Biochemist: The site on this DUF4783 domain-containing protein, from the Bacteroidota/Chlorobiota group, is mostly beta strand, with tyrosine rings lying among small polar and charged side chains. How does an 82-residue helical minibinder cover such a mixed surface?

The target sequence is MAIIFFVFGSSYLFTQHNNIQQNINNGNKVKIQTVIFNDIESGIVSNDVKKFSQYFSSQPYISLVNGVNGYYSSNQAFYIMEDFFNSFKVISFKMEETKIEGTVSYGKGDYYFEKKGRREVAHLYITLSKSGNKWYITQISIN

The starting binder is DEEEALRARIEEAKEEFNYFETEFKKEKKKLKKSKDSNDKKKAKLKERVKDLYFFYRNQQKRLKQLSKRLKELRKRKRKRKR

The two are predicted to dock like this:
């Protein structure tokens, strides 16, 4: 029973990810990287890592003001980012600039947060890389 | 295996480093060629050059860390074989 549900769940999520990226690239002329950056912005603003965690590569590089600096599994990256957003609560964030390219794409924004009653800013940088015919988050920096 | 995964990560970081280094050099040339003015276009170009420099430095940091991890992994393999 549990093994069967696990296998179905994994296959379903994998199929959903592939269909979303393929359909966007083929059907409506919106680059998938734009969708990914929009989902990242939405997830940051709403403190909901689930909005973009599906895009993590198998081992993204993460560098944060809290001292995180290394390579983590996609599951670890989820909890690292969730913990960061809970500890460094966003006041505002906007993806200021994105560059959509053929094999690498990147985005930047200013992450405003409150620390000890003061408005602080960290600079967010995100790198997307193409692997096969899909795009993944390979680097997140908030410093 | 663990070493093969690490080498794949290194190759990925090298590709991203090369991309950002190339983009940085390209945009820096555009900045040098821009007219002597304080217009909005020049200010945006300066900011993009600064951002590309940061991405480029970030990739250098990634490669240094990955190289260190690979060296440490190979060292552990030798100790276990003894």
């Amino acid at each position: 029973m549990a093994i069967i549900f696990f296998v179905f769940g994994s296959s379903y999520l994998f199929t959903q990810h592939n269909n979303i990226q393929q359909n966007i690239n083929n059907g409506n002329k919106v680059k998938i990287q734009t969708v990914i950056f929009n989902d990242i912005e939405s997830g940051i603003v709403s403190n909901d890592v689930k909005k973009f965690s599906q895009y993590f590569s198998s081992q993204p590089y993460i560098s944060l003001v809290n001292g995180v600096n290394g390579y983590y599994s996609s599951n670890q990256a989820f909890y690292i980012m969730e913990d960061f957003f809970n500890s460094f609560k966003v006041i505002s964030f906007k993806m200021e600039e994105t560059k959509i390219e053929g094999t690498v794409s990147y985005g930047k924004g200013d992450y405003y947060f409150e620390k000890k009653g003061r408005r602080e800013v960290a600079h967010l940088y995100i790198t997307l890389s193409k692997s096969g015919n899909k795009w993944y988050i390979t680097q997140i920096s908030i410093n | 295996d663990e070493e093969e995964a690490l080498r794949a990560r290194i190759e990925e970081a090298k590709e991203e480093f090369n991309y950002f280094e190339t983009e940085f050099k390209k945009e820096k040339k555009k900045l040098k060629k821009s007219k002597d003015s304080n217009d909005k276009k020049k200010a945006k170009l300066k900011e993009r050059v600064k951002d590309l420099y940061f991405f480029y430095r970030n990739q250098q940091k990634r490669l240094k860390q990955l190289s260190k991890r690979l060296k440490e992994l190979r060292k552990r393999k030798r100790k276990r074989k003894r």

Structural biologist: It lays two helices against the strands, and each trial is compared with the working design, the best one so far. All the structures and binding changes are computed, not measured.

Biochemist: Binder F20, on the first helix, rests against target V104, Y106 and T127. Is F20Y predicted to be enhancing, neutral or detrimental?

Structural biologist: Detrimental, and the model cannot place the variant with confidence. Tyrosine adds only a hydroxyl, so this spot may lack the room or the hydrogen-bond partner for one.

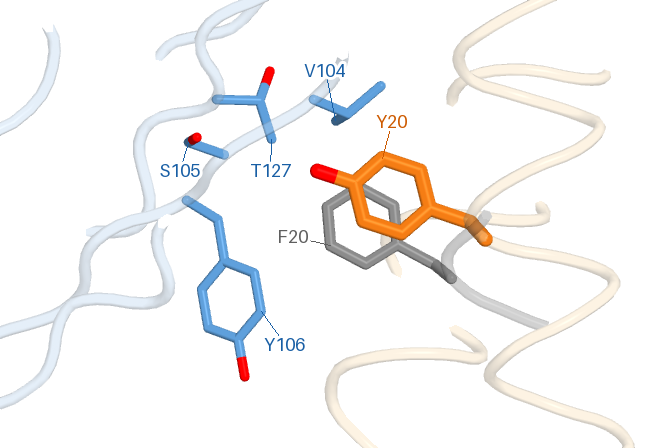
F20Y beside target V104, Y106 and T127, with the old side chain in gray, the new one in orange and target residues in blue. These views use one predicted model apiece and draw its polar contacts as dashes; some don't hold up in repeat predictions, and the text doesn't count them.

Biochemist: What's the binding verdict on F20S, which puts a small polar group against the same three residues?

Structural biologist: Unfavorable: weaker predicted binding, with no reliable pose. Serine is probably too short to cover the surface that the ring buries.

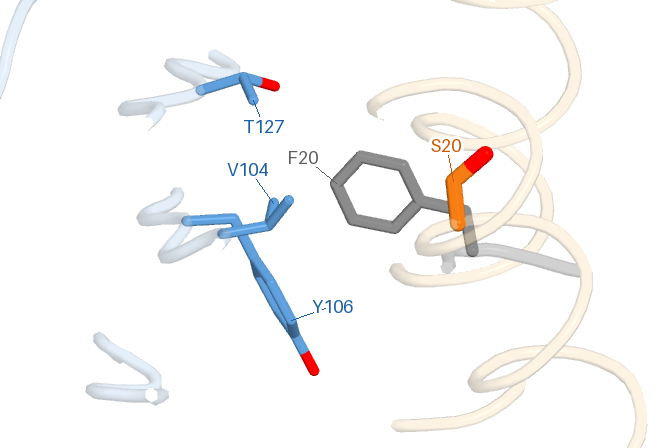
F20S, laid onto the earlier design's pose, with target V104, Y106 and T127.

Biochemist: On the second helix, binder F55 lies against target Y106 and Y125, and binder R69 against target Y71. Would F55Y+R69Y hurt the grip?

Structural biologist: Yes, it is expected to weaken binding, and the pose becomes uncertain. Burying a hydroxyl at position 55 could be costly, but either edit might be responsible.

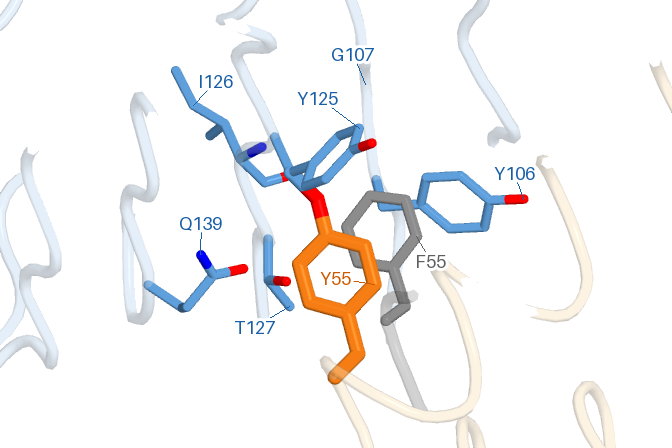
F55Y with target Y106, Y125, I126 and T127.

Biochemist: F20L keeps a hydrophobic side chain facing target V104, Y106 and T127. Is it predicted to improve on the working design?

Structural biologist: No, it is a step backward, without a dependable pose. Being nonpolar seems insufficient here, perhaps because branched leucine cannot reproduce the broad, flat face of phenylalanine.

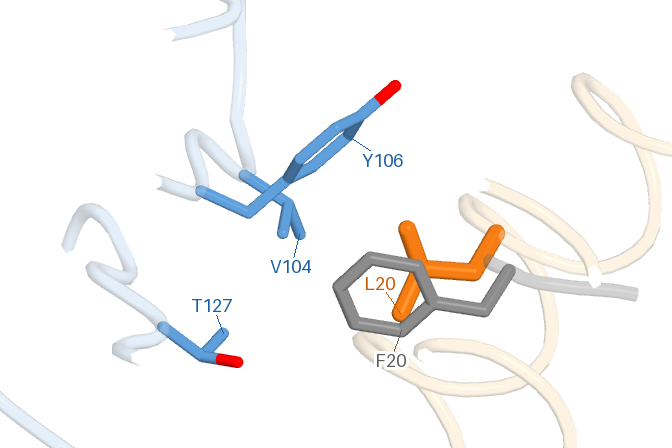
F20L with target V104, Y106 and T127.

Biochemist: Binder R9 leans on target Q59, and binder F55 on target Y106 and Y125. Would R9Y+F55N compromise the hold?

Structural biologist: Yes, the prediction is a weaker hold, with no trustworthy placement. A small amide seems a poor substitute for a ring among tyrosines, though R9Y may contribute too.

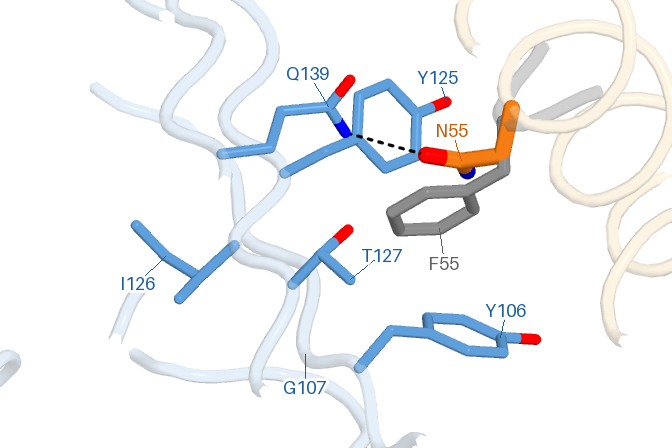
F55N with target Y106, Y125, I126 and T127.

Biochemist: F55G, alone, removes the side chain that meets those two tyrosines. How would you classify its effect on affinity?

Structural biologist: Detrimental in the model, which settles on no convincing pose. This implicates position 55 by itself. Glycine gives up the ring packing and may also loosen the helix.

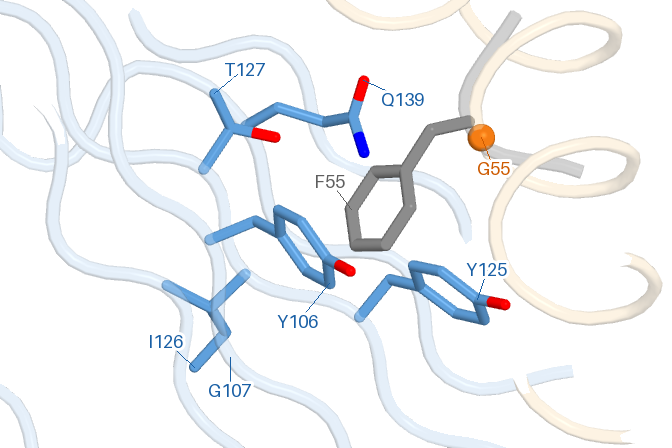
F55G with target Y106, Y125, I126 and T127.

Biochemist: Binder R48 forms a salt bridge with target E97. What's the verdict on R48Y?

Structural biologist: Indifferent: no real change in predicted binding, so R48 stays. The tyrosine hydrogen-bonds to target Y106 instead, and binder E23 no longer sits near the like charge of target E101. These changes may offset the lost bridge, or the bridge may be worth little.

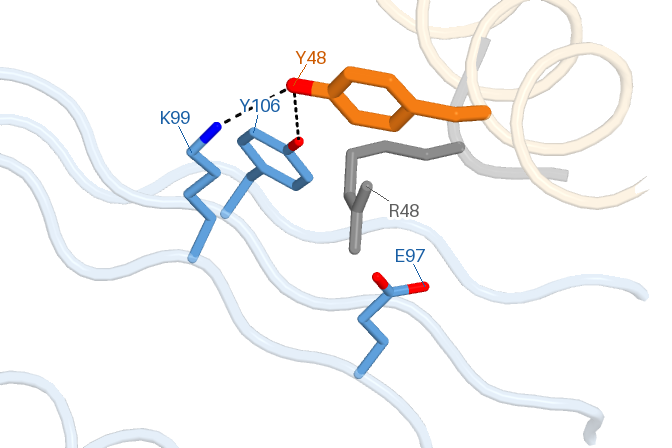
R48Y with target E97, K99 and Y106.

Biochemist: Binder Y19 hydrogen-bonds to target E101 and nestles against it, V104 and Y106. Would Y19K hurt the grip?

Structural biologist: Yes, modelled binding weakens and the placement is unreliable. Lysine could in principle pair with the glutamate, but that apparently cannot replace a ring that both packs and presents a hydroxyl.

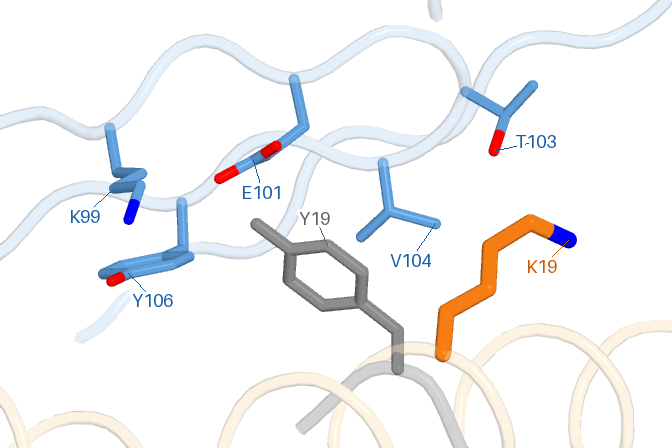
Y19K with target K99, E101, V104 and Y106.

Biochemist: Binder N58 only grazes target Q139 and S141, while binder R69 lies on target Y71. Is N58T+R69Q predicted to be an improvement?

Structural biologist: Yes, a large one, and it becomes the working design. T58 packs against target Y61 and Q139, while Q69 hardly reaches Y71. Binder F54 also gains contact with target S141, and binder F55 with target I126. Threonine's methyl group may help the helix seat more snugly, but the two edits cannot be credited separately.

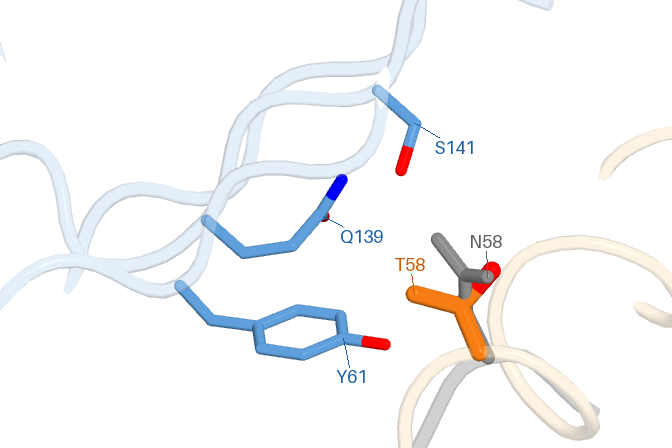
N58T with target Y61, Q139 and S141.

Biochemist: Binder F20 has its contacts with target V104, Y106 and T127, and binder K61 just brushes target Y61. Would F20H+K61F compromise the hold?

Structural biologist: Yes, the predicted loss is large, and no clear pose emerges. A smaller, more polar ring at position 20 fits the earlier losses there, although K61F could share the blame.

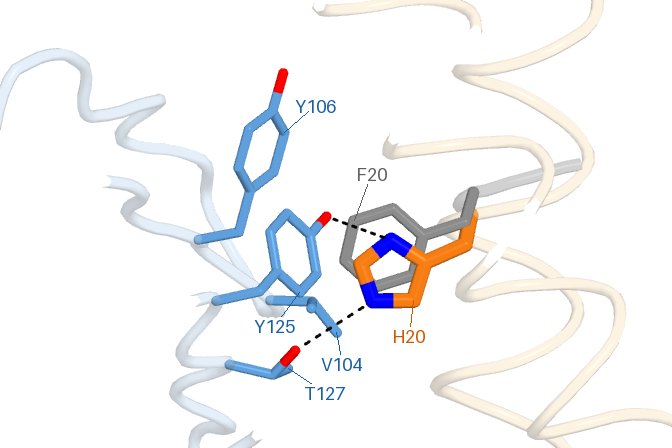
F20H with target V104, Y106, Y125 and T127.

Biochemist: Binder R62 now lies against target Y61 and Y71 and hydrogen-bonds to Y71, including through backbone. Is R62F enhancing, neutral or detrimental?

Structural biologist: Detrimental, by prediction. F62 still touches Y71 but loses Y61 and the hydrogen bonds. Binder Q59 gains a hydrogen bond to target Q139, while binder F55 leaves target I126. A rigid ring may be unable to follow the path of arginine's flexible chain.

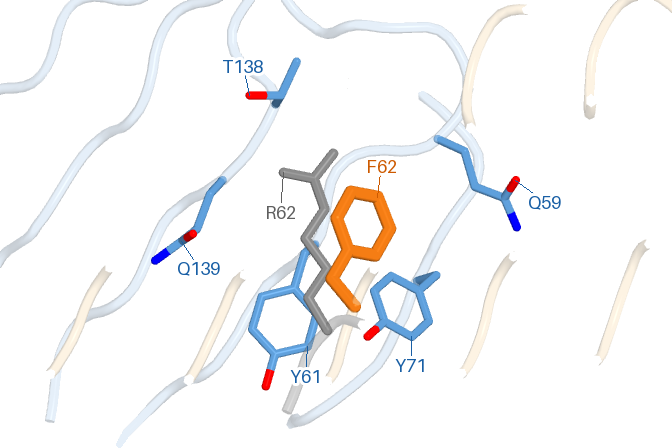
R62F with target Y61, Y71 and Q139.

Biochemist: Binder D51 touches target K108 and Y125, with a salt bridge to the first and a hydrogen bond to the second, though it is also near acidic target E97. Binder F55 contacts target Y106, Y125 and I126. Your verdict on D51Q+F55L?

Structural biologist: Unfavorable: much weaker predicted binding, with the pose in doubt. Any relief from repulsion by E97 is presumably outweighed by losing the charge pair, the ring or both.

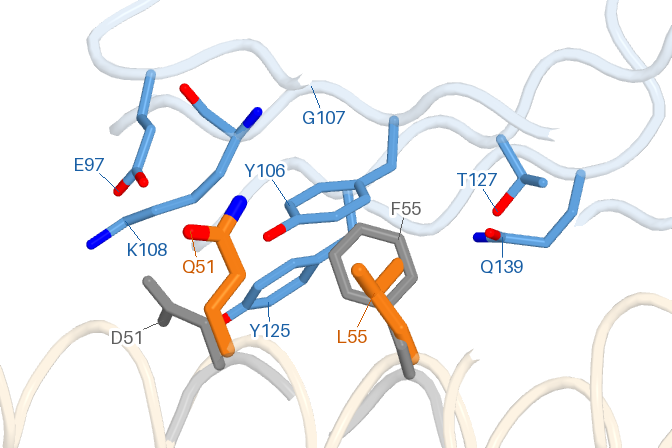
D51Q+F55L, laid onto the earlier design's pose, with target E97, Y106, K108 and Y125.

Biochemist: R62M replaces the arginine that lies on target Y61 and Y71 and hydrogen-bonds to the latter. Would it hurt the grip?

Structural biologist: No, it is predicted to improve it, and M62 joins the working design. Methionine keeps both tyrosine contacts and the backbone hydrogen bond to Y71, and adds packing on target Q139. Binder E12 also reaches target S129. Given the phenylalanine result, this position seems to suit a flexible, unbranched chain and not to need a charge.

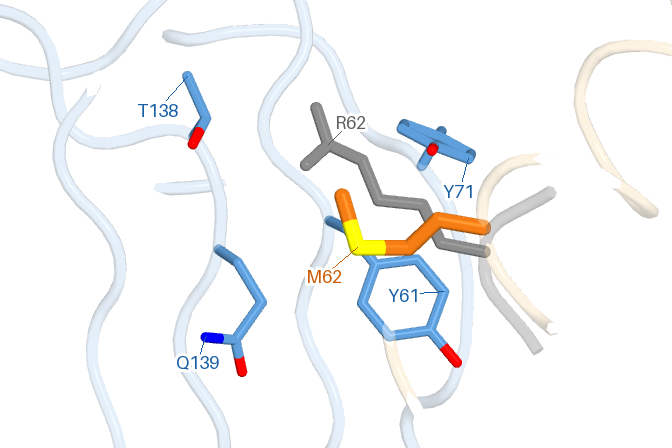
R62M with target Y61, Y71 and Q139.

Biochemist: F20N sets an amide where the binder's ring meets target V104, Y106 and T127. Does it improve on the working design?

Structural biologist: No, the prediction is a big step backward, with no credible pose. Asparagine covers less surface and probably pays to shed its water. Together, the variants suggest that this spot selects for both phenylalanine's shape and its nonpolar character.

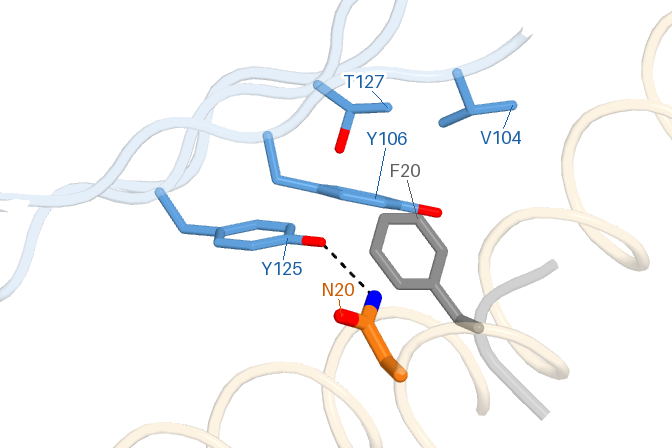
F20N with target V104, Y106, Y125 and T127.

Biochemist: The binder's own Q59 makes only glancing contact with target T127. Would Q59H compromise the hold?

Structural biologist: Unlikely; the hold is expected to tighten, so H59 is carried forward. It hydrogen-bonds to T127 and packs against both T127 and target Q139. A compact ring with polar nitrogens plausibly suits these polar neighbours. The gain comes even though binder E12 loses contact with target S129, binder E16 with target T127, and binder D51 loses its salt bridge to target K108.

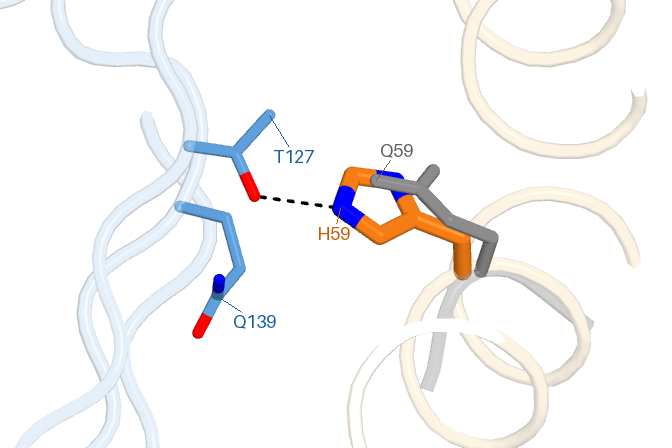
Q59H with target T127 and Q139.

Biochemist: Binder E47 forms a salt bridge with target K108. How would you classify the charge reversal E47R?

Structural biologist: Neutral for predicted affinity, and E47 stays. The arginine makes no lasting contact with the target. That suggests the bridge contributes little, perhaps because water competes for both charges.

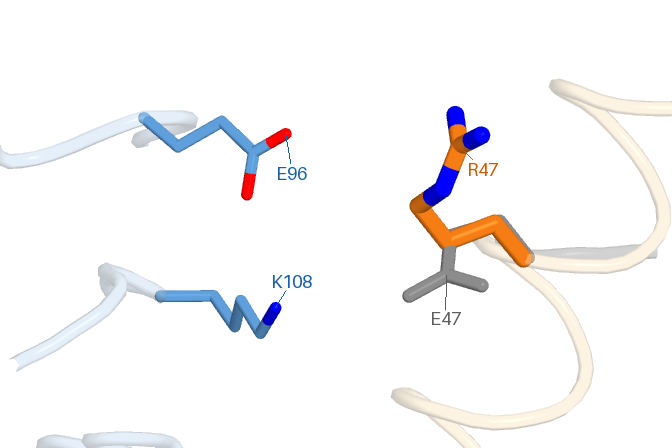
E47R with target E96 and K108.

Biochemist: Binder R9 touches and hydrogen-bonds to target Q59. Binder H59 hydrogen-bonds to target T127 and lies against it and Q139. What's the verdict on R9H+H59Q?

Structural biologist: Unfavorable: far weaker binding in the model. H9 keeps both interactions with target Q59 and adds contact with target Y71. The restored glutamine hydrogen-bonds to target Q139 but lets go of T127, and binder F55 loses target I126. Binder D51 regains its bridge, and binder E16 packs on target S129 and T138. Undoing Q59H probably explains some of the drop, but the contacts do not account for its size, and R9H is not tested alone.

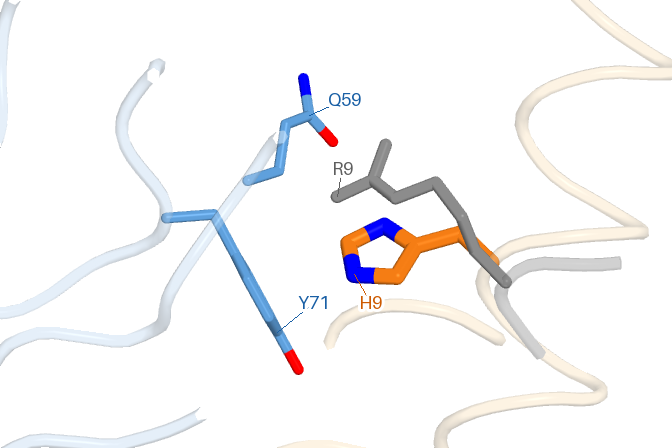
R9H with target Q59 and Y71.

Biochemist: Binder F20 covers target V104, Y106 and T127, and binder F54 covers target Y125 and S141. Would F20L+F54S hurt the grip?

Structural biologist: Yes, predicted binding weakens. L20 keeps only Y106, and S54 only Y125. Binder E23 trades its closeness to target E101 for a salt bridge with target K99, and binder E12 and E16 regain their contacts with target S129 and T127. These gains apparently cannot make up for the reduced packing. F20L is unfavorable alone in an earlier design, so the cost of F54S remains unclear.

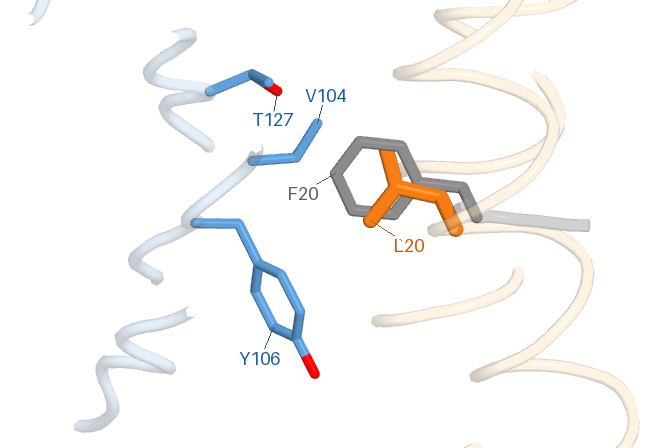
F20L with target V104, Y106 and T127.

Biochemist: Which design comes out best overall?

Structural biologist: The one carrying N58T+Q59H+R62M+R69Q, all on the second helix. It is predicted to bind far better than the start, and its interface is modelled with confidence.

Its sequence is DEEEALRARIEEAKEEFNYFETEFKKEKKKLKKSKDSNDKKKAKLKERVKDLYFFYRTHQKMLKQLSKQLKELRKRKRKRKR

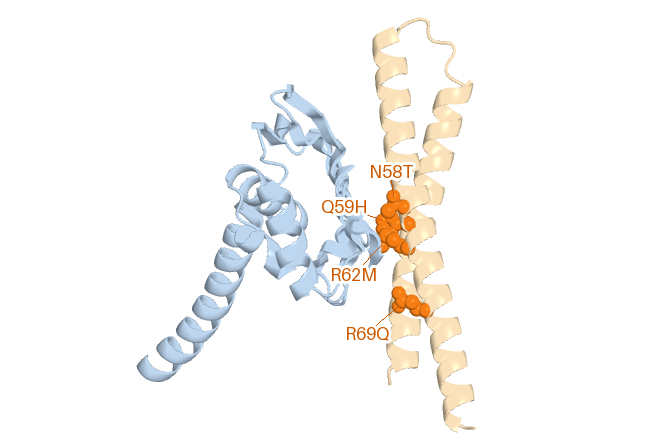
The final complex, with the target in pale blue, the binder in pale orange and the side chains that differ from the start as orange spheres.

Biochemist: So what does this target want from a binder?

Structural biologist: The predictions favor an aromatic core around target V104, Y106, Y125 and T127. That means phenylalanine at binder positions 20 and 55, and tyrosine at 19, where it can also hydrogen-bond to target E101. Binder F54 and D51 add contact with target Y125, though neither is tested alone.

Beside that core, they favor close-fitting, uncharged side chains: histidine at binder position 59 for target T127 and Q139, and flexible methionine at 62 for target Y61, Y71 and Q139. Threonine at 58 also meets target Y61 and Q139, but its support comes only jointly with glutamine at 69.

The salt bridges from binder positions 47 and 48 each appear dispensable. The predictions argue against shrinking the core rings or making them more polar, even by one hydroxyl at position 20, against trading Y19 for a positive charge, and against putting a rigid phenyl ring at 62.